Target, an alkyl hydroperoxide reductase subunit C/thiol-specific antioxidant domain-containing protein from Bacteroidota: MNTLIQHIPVIDLDREPVDLISAYRNKILLIIIYNNDCLGCTGRAIPLAYEFQQTFPSIQVIGIHADFKNREGNKDTIKAVFTSGEVPFPIYIDQHHKVFDQFNAEGTPQWLLISEQGELFRSIFGSQDNAQNRLHYALESLVHGDDTN

Starting design, a 70-residue minibinder: ELEYFLEELEELFEEFKKSKDEEVFEKFEEVFDKFEEGYEKDDEDDEEILLKAQRMMQEAAFLYIKMKNQ

A model of the two together, with the target as the first chain:
Amino acid sequence: MNTLIQHIPVIDLDREPVDLISAYRNKILLIIIYNNDCLGCTGRAIPLAYEFQQTFPSIQVIGIHADFKNREGNKDTIKAVFTSGEVPFPIYIDQHHKVFDQFNAEGTPQWLLISEQGELFRSIFGSQDNAQNRLHYALESLVHGDDTN
Amino acid sequence: ELEYFLEELEELFEEFKKSKDEEVFEKFEEVFDKFEEGYEKDDEDDEEILLKAQRMMQEAAFLYIKMKNQ
């Protein structure tokens, strides 16, 4: 039994409040909770999320910058990490790491895979091969049902 | 010391772009991990070096993923 998520309260890059559950109703969500100081996040997790978007075009990839003390993000610092100077998918800010705590994240990057019904299907920590394989398997399962491949 | 790792990363990245050799990418990742271990978050002078390393890792990872997905 998967947990139904009531709210994911964040702000957008213009600092307006957004609830990701309401904003992305009826979509499969792949969420990355990360921080700019996490080099593995920006160096590995972002390209991985991009690849998943290509492999599973029906999913919605979303970034959440978790703000820790002295490591807060804003529009300019978040965009600066990307070669184009623009975000590759929607990125939101988790003020005071509330969402990070809400999902009991182990660290950054933490991946949340949420079904189109709003249920937390998987929560996976990391960006190395083990996490990549678990994510791919979970996405195939959720997008294609009980895909055995 | 970070500058030394950045130079090594740049050399390996250029080699990987030419060779498309998975072993070169694995070496690049190994150096990146050492760079990440050596990074001290309170050193304000390192911000530009960190940004260069992050972007280089992104580019290398994109190339690697593209290579594997052919």

The target site combines helical residues from Leu39 to Gln54, plus Ala80, with loop residues Asn36, Val81, Phe82, Thr83 and Pro88. Every structure and effect here is computed, not measured. The starting design, our initial running best, cannot be placed reliably on the target.

## Variant 1

What happens with lysines in place of Leu51 and Gln58, in the binder's third helix?

Prediction: Binding is weaker. Neither design docks convincingly, so contacts cannot explain the loss.

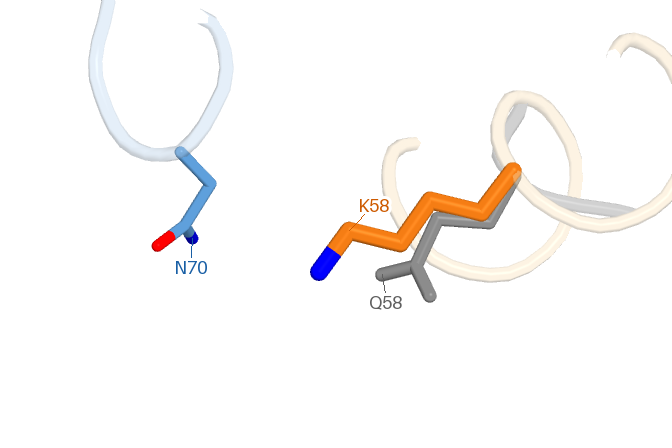
Lysine in place of Gln58 with target Asn70, the old binder overlaid on the new pose; close-ups show old side chains gray, new ones orange and target residues blue. These views use one predicted model apiece and draw its polar contacts as dashes; the text follows the consensus of the predictions, so the two can differ.

## Variant 2

What about lysine in place of Tyr39 (second helix) and arginine in place of Glu59 (third)?

Prediction: Binding hardly changes. Lys39 hydrogen-bonds to the backbone of target Asp37 and touches target Leu39, while Arg59 meets target Thr83, without evident benefit.

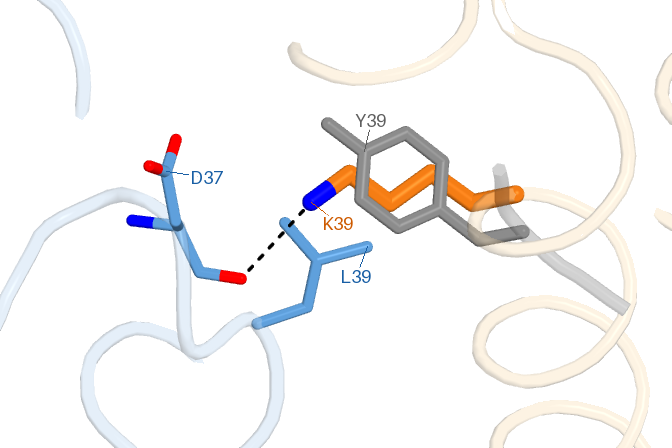
Lysine in place of Tyr39, with target Asp37 and Leu39.

## Variant 3

How does the binder fare with lysine in place of Glu7 (first helix) and isoleucine in place of Gln58?

Prediction: It is a far better predicted binder and becomes the running best. A defined pose emerges, with Ile58 against target Thr42, Val81 and Phe82. Lys7 makes no lasting contact. A branched hydrocarbon suits this largely nonpolar patch, so Ile58 probably matters more, though neither substitution is tested alone.

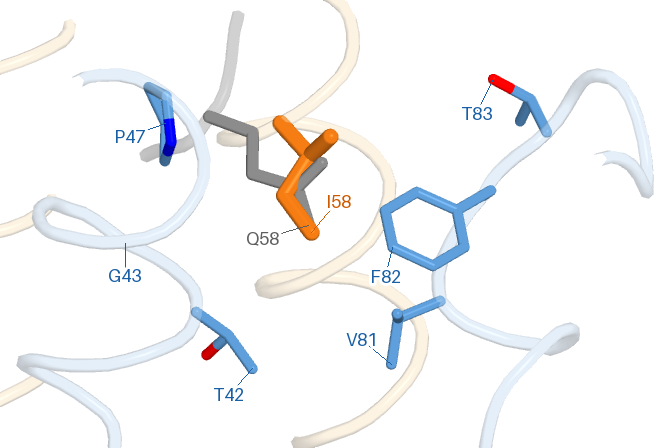
Isoleucine in place of Gln58, with target Thr42, Val81, Phe82 and neighbors.

## Variant 4

Staying on the third helix, what about valine in place of Ile58 and isoleucine in place of Lys66?

Prediction: Binding is much weaker. Valine, one carbon smaller, keeps only target Phe82, and Ile66 loses lysine's faint touch on target Tyr50. Binder Arg55 and Phe62 also lose contacts. An underfilled patch at 58 is a plausible cause.

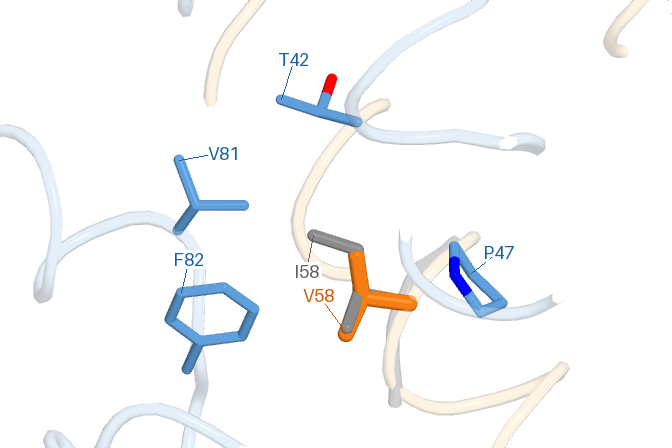
Valine in place of Ile58, with target Thr42, Pro47, Val81 and Phe82.

## Variant 5

What follows from phenylalanine in place of binder Gln54 and serine in place of Phe62, on that same helix?

Prediction: The variant is a far poorer predicted binder, with no reliable pose. Gln54 had hydrogen-bonded to target Thr42 and the Asn36 backbone, which a phenyl ring cannot do. Phe62 had covered target Ile46, Pro47, Tyr50, Phe82 and Pro88, too much surface for serine. Either loss could be responsible.

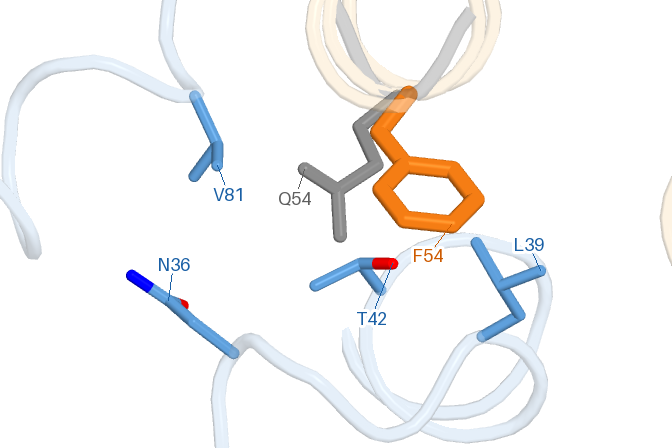
Phenylalanine in place of binder Gln54, overlaid on the earlier pose, with target Asn36, Leu39, Thr42 and Val81.

## Variant 6

And tyrosines in place of the third helix's Met57 and Ile65?

Prediction: Binding weakens. Position 57 still touches target Gly43. Ile65 lay against target Pro47, Tyr50 and Glu51; Tyr65 leaves Tyr50 and hydrogen-bonds to target Arg44. The binder shifts, perhaps to accommodate the rings, and its Phe32, Asp33 and Tyr39 lose contacts.

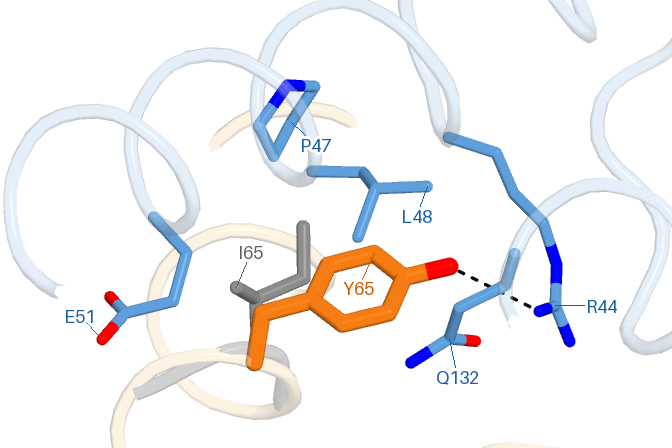
Tyrosine in place of Ile65, the old binder overlaid on the new pose, with target Arg44, Pro47, Glu51 and neighbors.

## Variant 7

What comes of glutamate in place of Asp33 (second helix) and valine in place of Leu51 (third)?

Prediction: Binding stays about level. Asp33's salt bridge to target Arg44 disappears, and where leucine met target Ala80 and Val81, valine just grazes Ala80. These contacts appear dispensable.

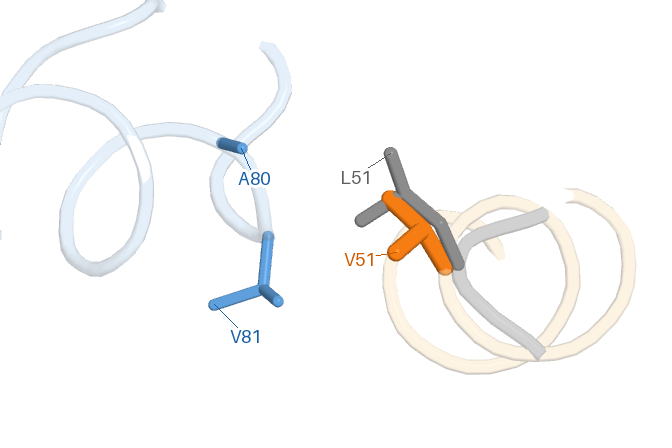
Valine in place of Leu51, with target Ala80 and Val81.

## Variant 8

What about isoleucine in place of Leu50 and tyrosine in place of Gln54, both on the binder's third helix?

Prediction: Binding is far weaker. Position 50 loses target Leu39, Tyr54 makes neither of glutamine's hydrogen bonds, and the pose moves. Both variants with a ring at 54 fare badly, suggesting a need for something slim and polar, although each carries another substitution.

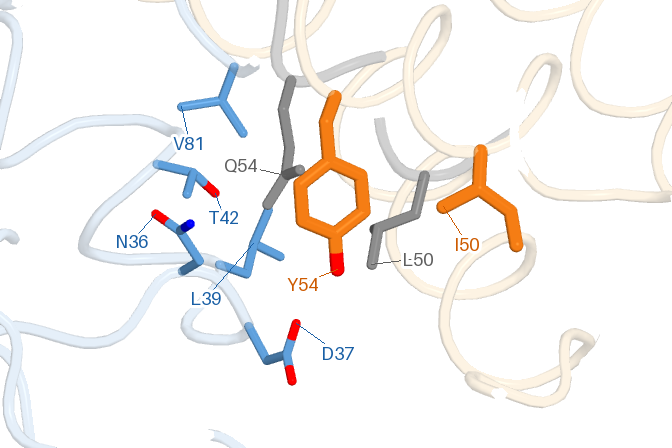
Tyrosine in place of binder Gln54 and isoleucine in place of Leu50, with target Asn36, Leu39, Thr42 and neighbors.

## Variant 9

Along the same helix, what do glutamine in place of Arg55 and alanine in place of Glu59 do?

Prediction: Binding is essentially unchanged. Like arginine, Gln55 hydrogen-bonds to the backbone of target Ala80 and rests on Val81 and Thr83, so the charge seems unnecessary. Ala59 gives up a hydrogen bond to target Thr83 at little apparent cost.

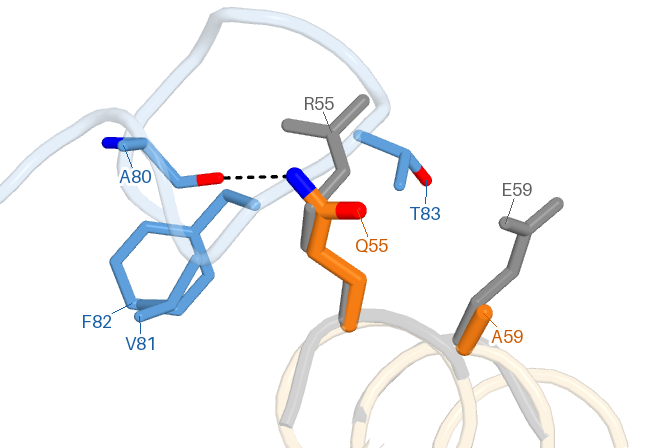
Glutamine in place of Arg55 and alanine in place of Glu59, with target Ala80 through Thr83.

## Variant 10

What if we combine aspartate in place of Glu36 (second helix), methionine in place of Arg55 and isoleucine in place of Phe62?

Prediction: This is a poorer predicted binder. Asp36 still touches target Leu39, but Met55 loses the hydrogen bond to target Ala80, and Ile62 keeps only target Tyr50 from phenylalanine's broad footprint. Both losses may contribute.

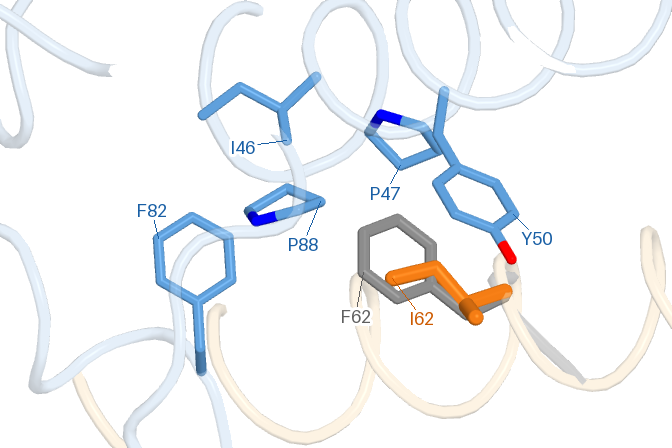
Isoleucine in place of Phe62, with target Ile46, Pro47, Tyr50, Phe82 and Pro88.

## Variant 11

How about glutamine in place of Arg55, now with aspartate in place of Lys66?

Prediction: Binding is stronger, and both substitutions join the running best. Gln55 preserves arginine's contacts. Where lysine only brushed target Tyr50, Asp66 hydrogen-bonds to it and to target Gln54, which also gains a bond from binder Asn69. Since Gln55 appeared in the neutral variant 9, the hydrogen-bond-accepting carboxylate at 66 is the likelier cause.

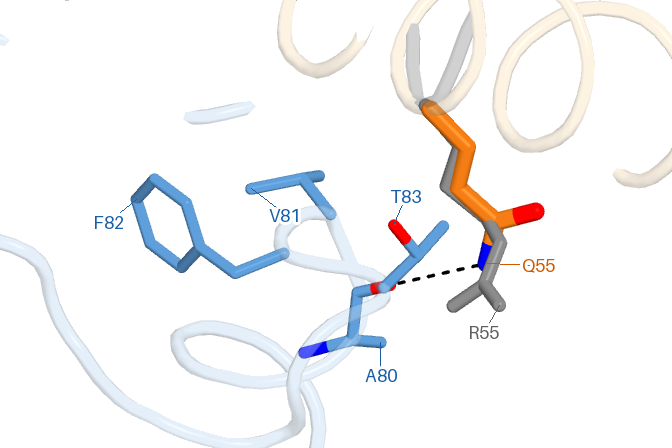
Glutamine in place of Arg55, with target Ala80 through Thr83.

## Variant 12

What happens with glycine in place of Ala60 and histidine in place of Asn69, on the third helix?

Prediction: There is little change in binding. Position 60 has no steady contact either way. His69 trades a hydrogen bond to target Gln54 for packing against that residue and target Glu51, apparently an even exchange.

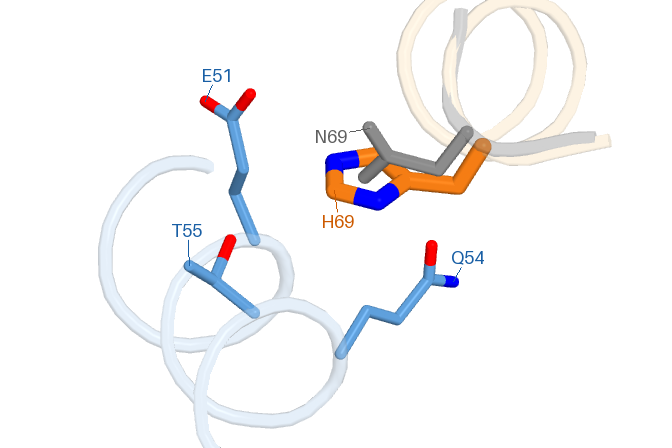
Histidine in place of Asn69, with target Glu51, Gln54 and Thr55.

## Variant 13

And glutamate in place of Lys41 (second helix), with alanine in place of Glu59?

Prediction: Binding is about the same. Position 41 loses its contact with target Arg71, and Ala59 again forfeits the hydrogen bond to target Thr83. Neither interaction seems important.

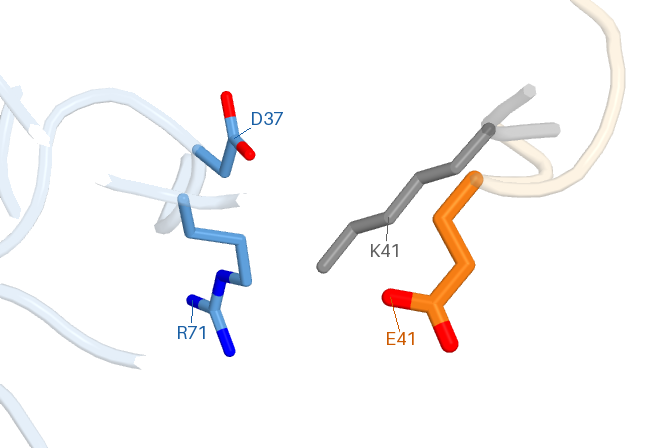
Glutamate in place of Lys41, with target Asp37 and Arg71.

## Variant 14

What about arginine in place of Lys27 and lysine in place of Glu37, on the second helix?

Prediction: Binding holds steady. Neither position engages the target consistently before or after, which may be why even a charge reversal passes unnoticed.

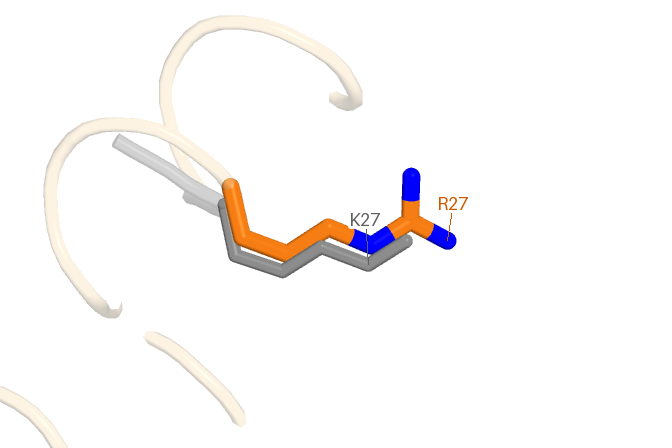
Arginine in place of Lys27, with no target residue near enough to draw.

## Variant 15

What results from asparagines in place of binder Glu36 and Gln54, plus tyrosine in place of Ile65?

Prediction: Binding is weaker. Asn36 swaps a salt bridge with target Arg44 for a hydrogen bond to the backbone of target Gly40. Asn54 bonds to the backbone of target Gly43 but loses both of glutamine's hydrogen bonds and its packing against target Leu39 and Val81. Tyr65 keeps isoleucine's partners. The shorter reach at 54 may be the problem, though it is not isolated.

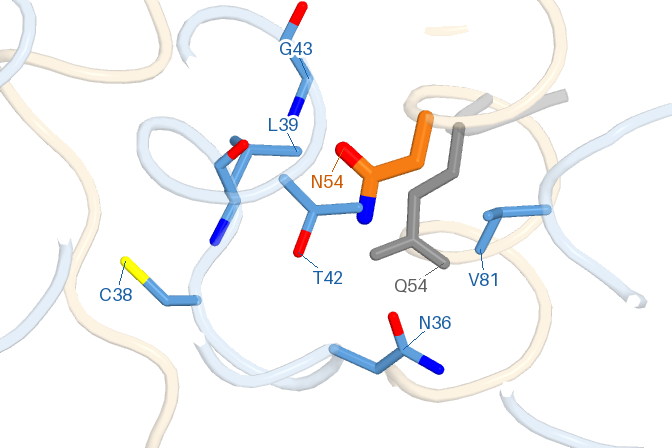
Asparagine in place of binder Gln54, with target Asn36, Leu39, Thr42, Gly43 and neighbors.

## Variant 16

What about glutamine in place of Asp33, valine in place of Tyr39 and, in the following loop, glycine in place of Asp43?

Prediction: The variant is a better predicted binder, and all three substitutions are kept. Gln33 drops the salt bridge to target Arg44, Val39 touches target Leu39 as tyrosine did, and position 43 still lacks a steady contact. These contacts do not account for the gain.

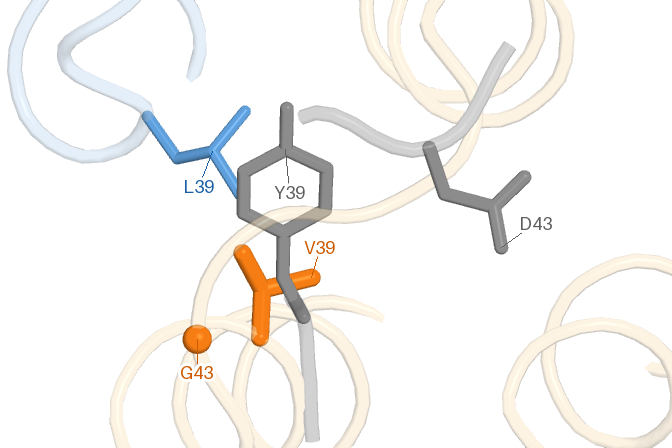
Valine in place of Tyr39 and glycine in place of Asp43, with target Leu39.

## What the target wants

Variant 16 is the overall best, a far better predicted binder than the start, with a confidently modelled interface. It carries Lys7, Gln33, Val39, Gly43, Gln55, Ile58 and Asp66.

Final sequence: ELEYFLKELEELFEEFKKSKDEEVFEKFEEVFQKFEEGVEKDGEDDEEILLKAQQMMIEAAFLYIDMKNQ

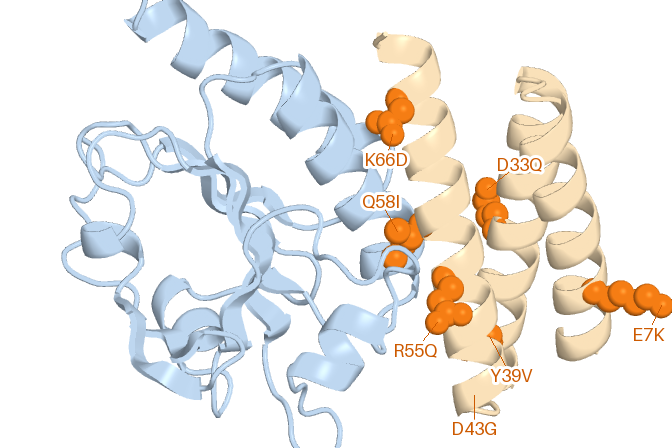
The final complex, target pale blue and binder pale orange, with side chains that differ from the start as orange spheres.

Although substitutions always come in groups, the predictions favor an interface carried by the binder's third helix. Its nonpolar center has isoleucine at 58 against target Thr42, Val81 and Phe82, phenylalanine at 62 over target Ile46, Tyr50, Phe82 and Pro88, and isoleucine at 65 beside target Pro47.

On either side they favor hydrogen bonds: glutamine at 54 to target Asn36 and Thr42, glutamine or arginine at 55 to the backbone of target Ala80, and aspartate at 66 to target Tyr50 and Gln54. The second helix adds cover for target Leu39 and a salt bridge from Glu36 to target Arg44. Binder positions 33, 41, 59 and 69 appear tolerant.

The predictions argue against smaller side chains at 58 or 62, a ring or shorter amide at 54, and tyrosine at 65.